Shaping a minibinder against a bacterial phosphocarrier protein

The surface that the binder covered on this bacterial phosphocarrier protein was built mainly from two helical stretches and their neighbouring loops. It offered a nonpolar patch of alanine, isoleucine and methionine, along with several positively charged arginines. The binder was a 94-residue minibinder that faced this surface with its second and third helices.

The target's sequence was: MESRVSFLSTKMLTKEVTIINKLGLHARASAKLTRLANQFQSEVWLTRNGRKVNAKSIMGVMTLAANKGSIIEIEVAGIDEFEALQALTTLINDHFGEGE

The starting binder's sequence was: DAARRARRRLRRILERVIESDPRLRRQAEEVEELALVVIDDIRSGREEFGGGRASPEDEEFLRELMRDGFRETDIPESFEREFLRVLLEYLREQ

Modelled complex:
Amino acid sequence: MESRVSFLSTKMLTKEVTIINKLGLHARASAKLTRLANQFQSEVWLTRNGRKVNAKSIMGVMTLAANKGSIIEIEVAGIDEFEALQALTTLINDHFGEGE
Amino acid sequence: DAARRARRRLRRILERVIESDPRLRRQAEEVEELALVVIDDIRSGREEFGGGRASPEDEEFLRELMRDGFRETDIPESFEREFLRVLLEYLREQ
């Protein structure tokens, strides 16, 4: 699925993830996500409840206000899009390294 | 209470930013929203921020966070310092 989408250069790679850490996208989790997204050349966008923000912007990510249980759509497009999506998904599923 | 006082102080700074340059209204509203989320995080994440007394690490994290946010704007550094002062004082009071 993801590799097929990436070969259609005009279409963003997308994935839905659920926020599972206790505190959600609070300040420290948001900073980790933003810093990770900034390591990639790909554009990275996050959408929650129709609100779309740039994942490389701390103001965007913080104001997304995603609590535990929120469903976020990640959209990625660029030369390193697979690596970016995998890294972001791993960070989120690892509770942003918070242990809970 | 402390959070209400902090929010009022931020609002007054925001109004001065807009007065100084009305073109900054949108950016000023964005940084105010960031700062309000920070206030809510401090209130709800009390144990995370050191249980009633902020650590030097919490203060440094807040400084870096606000610098990163204001870096996305054209708002003069003097206003950034004012916003940060309000937030640091609030953090220290918790």

Every structure here, and every verdict on whether binding rose, fell or held, was computed rather than measured.

At the start, the binder's second helix laid Glu30, Leu34 and Val37 across the target's Met59 and Met62, while its third helix set Phe61 and Leu65 against the target's Ala27, Arg28, Ala31 and Ile58. The binder's Glu33, Asp58 and Glu64 formed salt bridges with the target's Arg51, Arg28 and Arg35, respectively. Each trial mutated the running best, initially this design, and was compared with it.

The first trial, D68W, came out far behind in the prediction. Asp68, on the binder's third helix, had only grazed the target's Ile58, yet with tryptophan there the binder could not be placed reliably. A light contact may not mean there is room for a large ring.

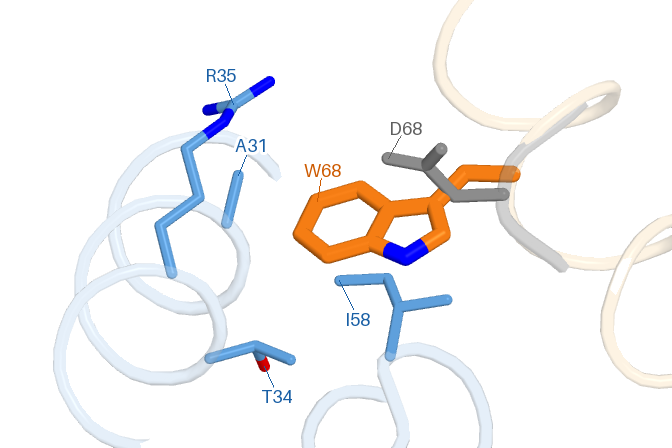
D68W, with the old side chain in gray, the new one in orange, and the target's Ala31, Thr34, Arg35 and Ile58 in blue. These views use one predicted model apiece and draw its polar contacts as dashes; the text counts only contacts that most of the models share.

Next came D41W, which also finished far behind. On the binder's second helix, Asp41 had rested against the target's His26 and hydrogen-bonded to the backbone of Ala27. The variant had no dependable pose, plausibly because tryptophan cannot accept a backbone hydrogen bond as a small carboxylate can.

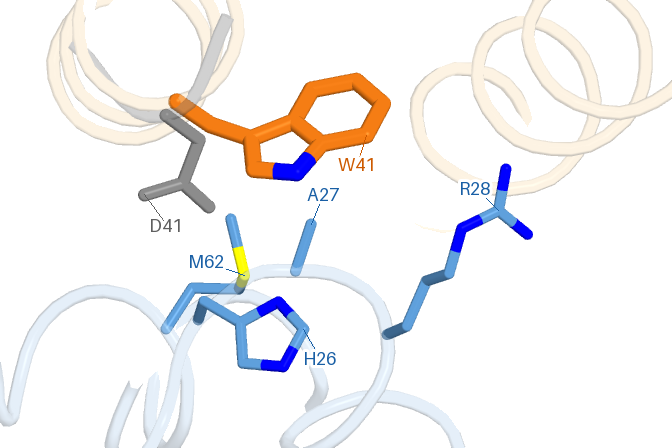
D41W, overlaid on the earlier pose, beside the target's His26, Ala27, Arg28 and Met62.

The prediction put the third trial, R53K+E72Q, far behind. The binder's loop residue Arg53 had no lasting target contact, but its Glu72, on the third helix, had hydrogen-bonded to the target's Ser57 and the Ile58 backbone while lying against Ser57 and Met59. No convincing complex emerged. Losing the charge at position 72 seemed the likelier cause, although the pair could not establish that.

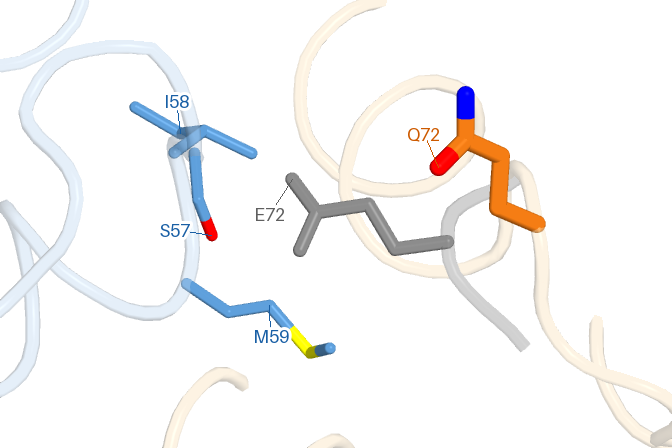
E72Q, overlaid on the earlier pose, with the target's Ser57, Ile58 and Met59.

With G69F, the design fell far behind. Gly69, on the binder's third helix, had just brushed the target's Ile58 and Met59, and phenylalanine left the binder's position uncertain. Having no side chain there may have let the helix approach closely.

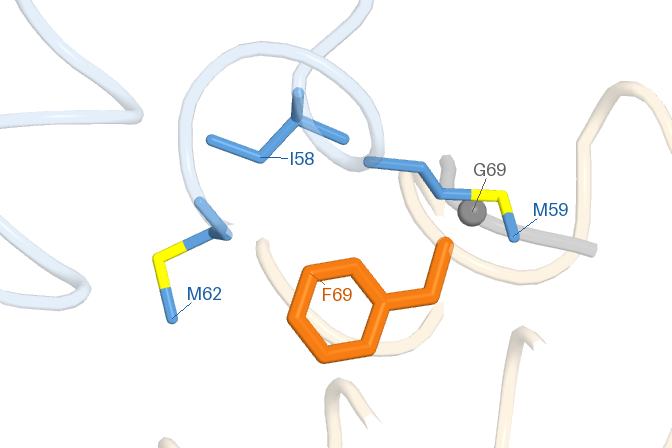
G69F near the target's Ile58, Met59 and Met62.

The fifth trial, E72K, came out behind in the prediction. The binder adopted another pose, in which its Lys72 lay against the target's Leu23, in place of the old contacts with Ser57, Ile58 and Met59. Lysine donates hydrogen bonds, so it probably could not serve a site suited to an acceptor.

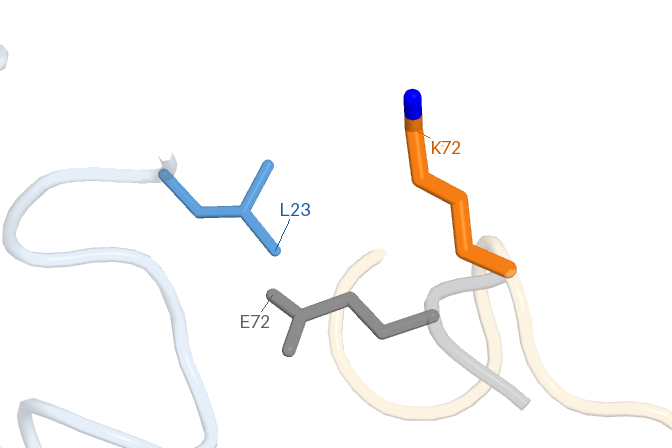
E72K and the target's Leu23, with the old binder overlaid on the new pose.

V31D landed far behind the running best. Val31, on the binder's second helix, had made glancing contact with the target's Met59, and the variant could not be positioned with confidence. Placing a charge beside methionine likely carried a cost in lost hydration.

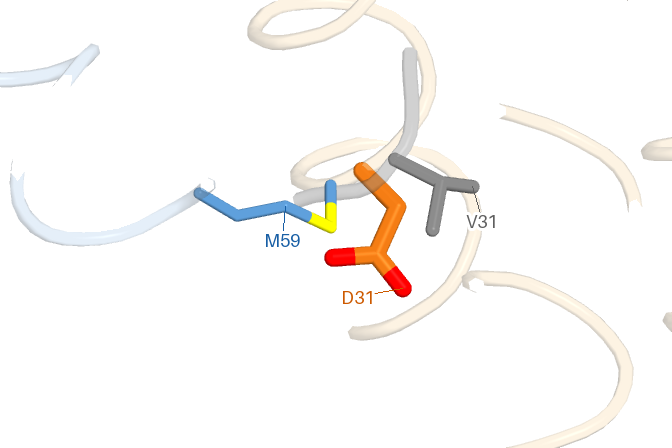
V31D beside the target's Met59.

The seventh trial paired G69A+E72D and came out behind. In an altered pose, the backbone of the binder's Ala69 hydrogen-bonded to the target's Arg28, and the binder's Asp72 only skimmed the target's Leu23 and Arg28. Aspartate may have been too short to keep glutamate's hydrogen bonds, or the added methyl group may have crowded the interface.

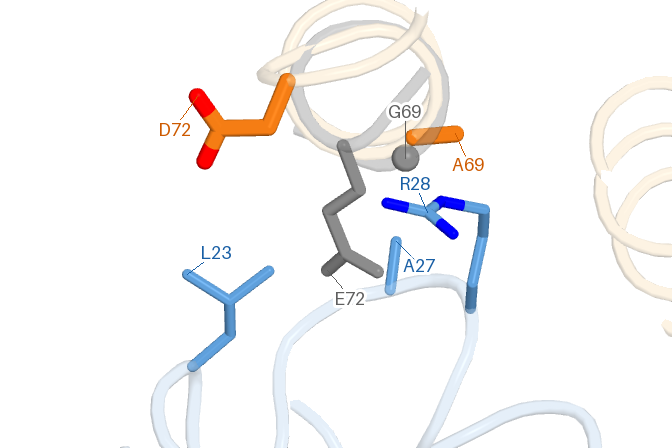
G69A+E72D with the target's Leu23, Ala27 and Arg28, the old binder overlaid on the new pose.

V31A+E48D came out about level in the prediction, so the starting design remained the running best. The binder's Ala31 grazed the target's Met59 as valine had, while shortening its loop residue 48 gave up contact with the target's Leu23. Elsewhere, the binder's Arg46 and Glu47 gained hydrogen bonds to the target's His26, and the binder's Glu72 slipped off the target's Met59. These gains and losses may have cancelled.

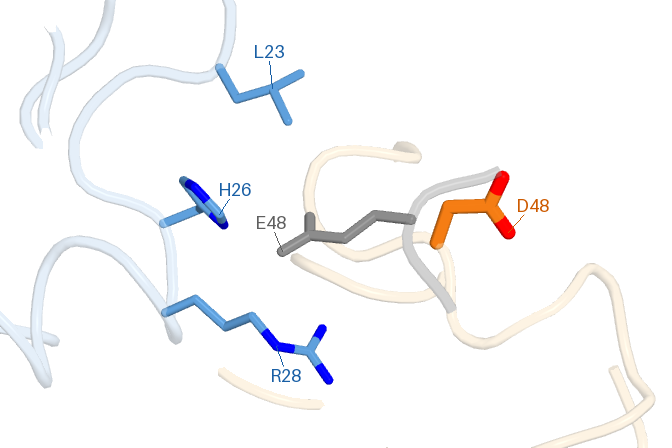
E48D with the target's Leu23, His26 and Arg28.

The ninth trial, F49E, came out ahead in the prediction and became the running best. Neither side chain at this binder loop position held a steady target contact. The binder's Asp41 gained a hydrogen bond to the target's His26, while the binder's Glu33 and Leu34 loosened against the target's Thr63, Met59 and Met62. Those contacts did not explain the gain. Perhaps an acid simply suited a loop near an arginine-rich surface better than an oily ring did.

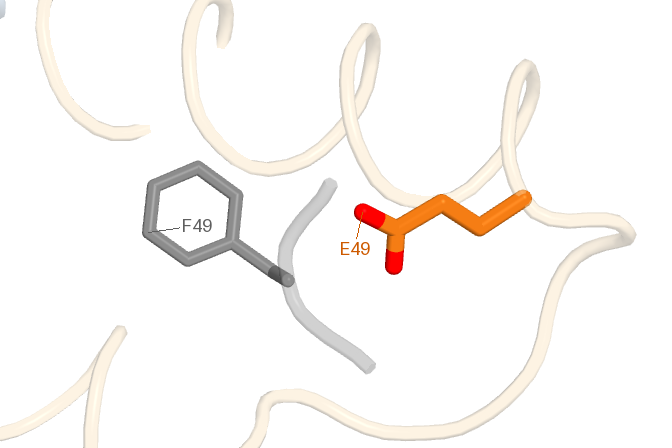
F49E, with the old binder overlaid on the new pose and no target residue near enough to draw.

On that new background, F61E dropped far behind. Phe61, on the binder's third helix, had covered the target's Ala27 and Arg28. Glutamate let go of Ala27 and formed a salt bridge with Arg28, but the binder's Asp58 lost its own bridge to that arginine. Apparently one ion pair merely replaced another at the cost of nonpolar contact, and a new touch between the binder's Leu65 and the target's Ala31 did not compensate.

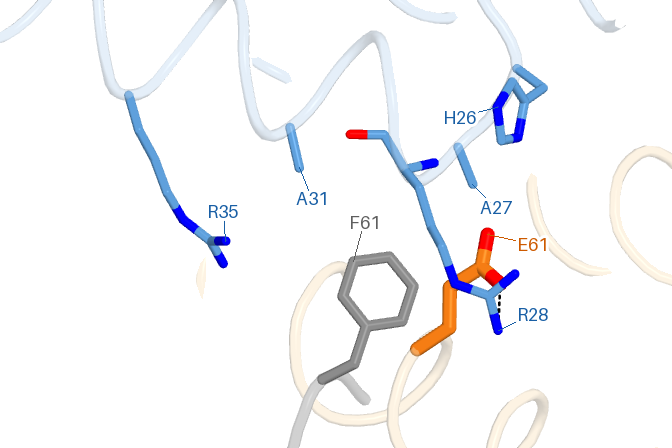
F61E among the target's His26, Ala27, Arg28, Ala31 and Arg35.

For E30V+F61W, the prediction was again far behind the running best. On the binder's second helix, Val30 pressed against the target's Met59, which Glu30 had by then only grazed, and the binder's Val31 joined it. Tryptophan at 61 kept phenylalanine's contacts with the target's Ala27 and Arg28. The contacts left this result unexplained, and neither mutation could be blamed alone.

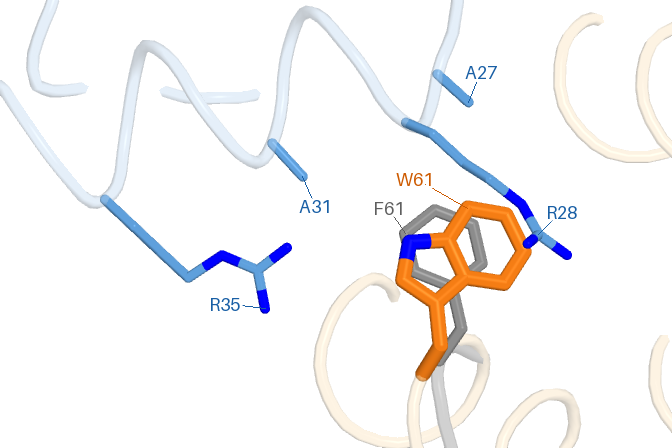
F61W with the target's Ala27, Arg28, Ala31 and Arg35.

The twelfth trial, D68H, trailed far behind. In the running best, the binder's Asp68 formed a salt bridge with the target's Arg35, whereas the histidine variant had no trustworthy pose. Histidine and the earlier tryptophan both removed a negative charge and added a ring, suggesting that a small acid suited this position.

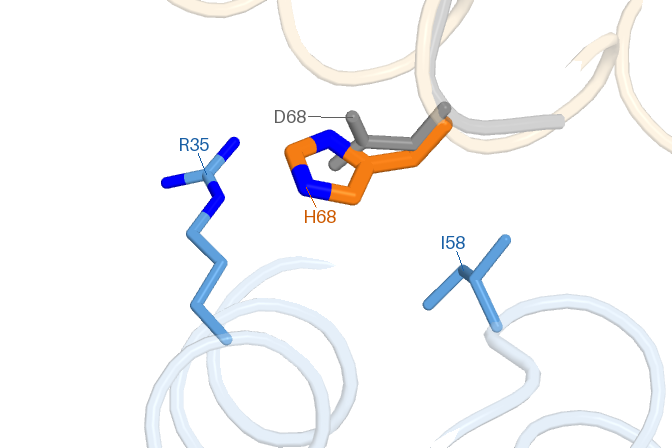
D68H, overlaid on the earlier pose, near the target's Arg35 and Ile58.

Then came L34F+L65F, which came out far ahead in the prediction and was carried forward with F49E. On the binder's second helix, Leu34 had only brushed the target's Ile58, Met59 and Met62, and phenylalanine settled against all three. On the third helix, the binder's Phe65 kept leucine's contacts with the target's Ala27 and Ile58 and added Ala31 and Met62. The binder's Glu33 also bridged to the target's Arg51, and both it and the binder's Val37 met the target's Thr63. In exchange, the binder lost its Asp41 hydrogen bond to the target's His26 and its Glu64 bridge to the target's Arg35. The larger rings probably filled space over the nonpolar patch, where flexible methionines can mould around aromatics, but the credit belonged to the pair.

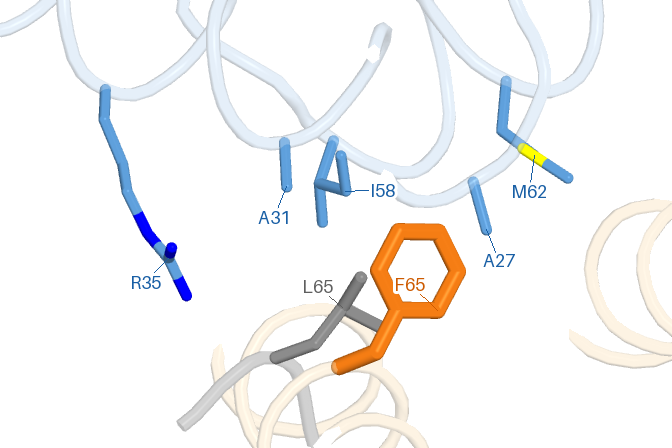
L65F among the target's Ala27, Ala31, Arg35, Ile58 and Met62.

E72K, tried again on this running best, came out far behind. The binder's Lys72 found no stable partner, giving up the hydrogen bonds to the target's Ser57 and Ile58 backbone. The binder's Asp68 also lost the target's Arg35, and the binder's Thr73 lost the target's Met59. The charge reversal seemed to unsettle neighbouring contacts as well as its own.

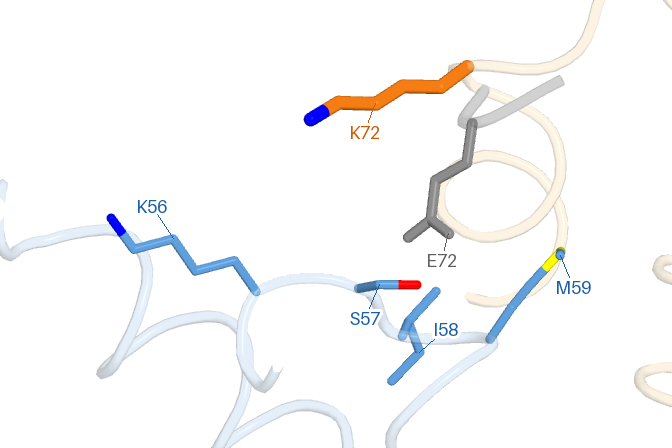
E72K beside the target's Lys56, Ser57, Ile58 and Met59.

The fifteenth trial, R46L+E57Y, ended far behind in the prediction. The binder's loop residue Arg46 had lain against the target's Leu23 and His26, with its backbone hydrogen-bonded to that histidine, and leucine kept none of this. On the binder's third helix, Glu57 had skimmed the target's Arg28, whereas tyrosine met the target's Met59 in a different pose. Either a weakened loop or a competing aromatic contact could have driven the move.

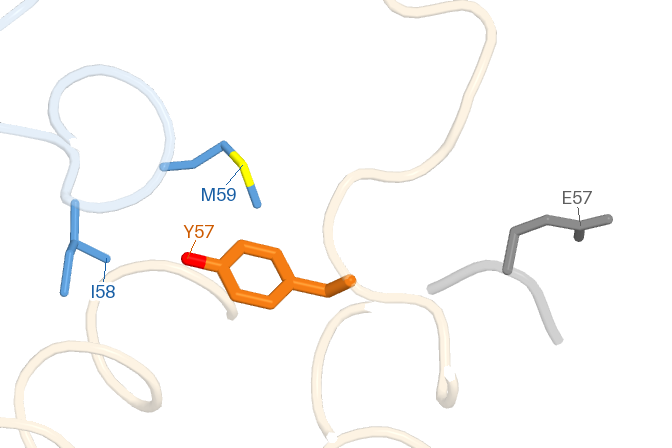
E57Y with the target's Ile58 and Met59, the old binder overlaid on the new pose.

F61T left the design far behind. The binder's Phe61 had spanned the target's Ala27, Arg28 and Ala31, but threonine made no lasting contact and the pose changed. Together with the glutamate and tryptophan variants, this suggested a preference for a nonpolar ring of phenylalanine's size, although tryptophan was never tested alone.

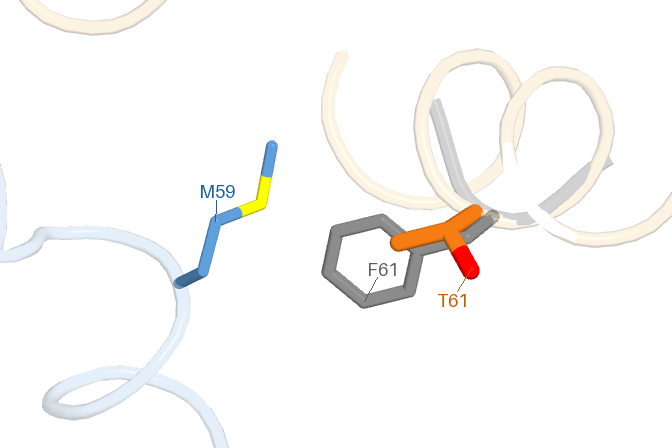
F61T and the target's Met59, with the old binder overlaid on the new pose.

The prediction placed D41A far behind as well. The binder's Asp41 had touched the target's His26 and hydrogen-bonded to the Ala27 backbone, while alanine, in a changed pose, only grazed the target's Ile58. Since both a small and a large replacement fell behind, the missing carboxylate was a likelier explanation than size.

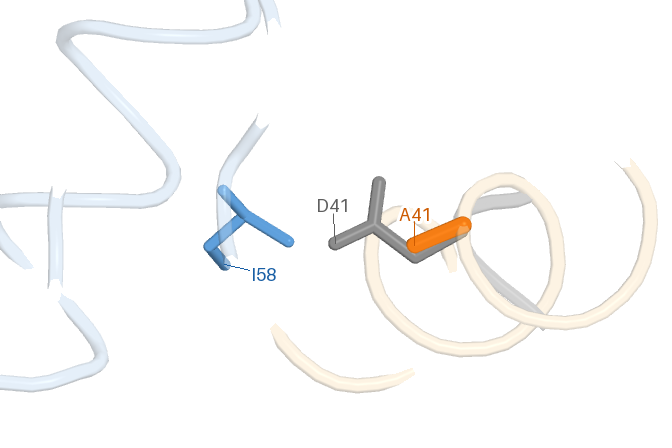
D41A and the target's Ile58, with the old binder overlaid on the new pose.

The best design overall carried F49E+L34F+L65F. It came out far ahead of the start in the prediction, with a confidently modelled interface.

Its sequence was: DAARRARRRLRRILERVIESDPRLRRQAEEVEEFALVVIDDIRSGREEEGGGRASPEDEEFLREFMRDGFRETDIPESFEREFLRVLLEYLREQ

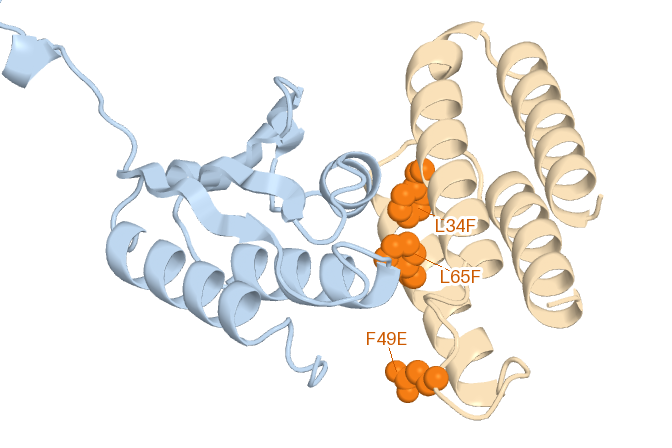
The whole final complex, with the target in pale blue, the binder in pale orange, and side chains that differ from the start as orange spheres.

What the predictions favored on this target was, first, aromatic cover for its nonpolar patch. The binder's Phe34 and Phe65 together covered the target's Ala27, Ala31, Ile58, Met59 and Met62, supported by the binder's Val37 and Thr73. The binder's Phe61 lay across the target's Ala27, Arg28 and Ala31.

They also favored two acids that reached the target's backbone: the binder's Asp41 at the target's Ala27, and the binder's Glu72 at the target's Ile58 and neighbouring Ser57. Further binder acids answered the target's arginines, with Glu33 at Arg51, Asp68 at Arg35, and Glu47, Glu49 and Asp58 at Arg28 in the final model. The binder's loop residues Arg46 and Glu47 held the target's His26.

The predictions argued against replacing the binder's acids at 41, 68 and 72 or its phenylalanine at 61, and against putting an acid at 31 or a bulky ring at 69. Extra bulk was favored where two leucines already faced the nonpolar patch, with the surrounding acids left in place.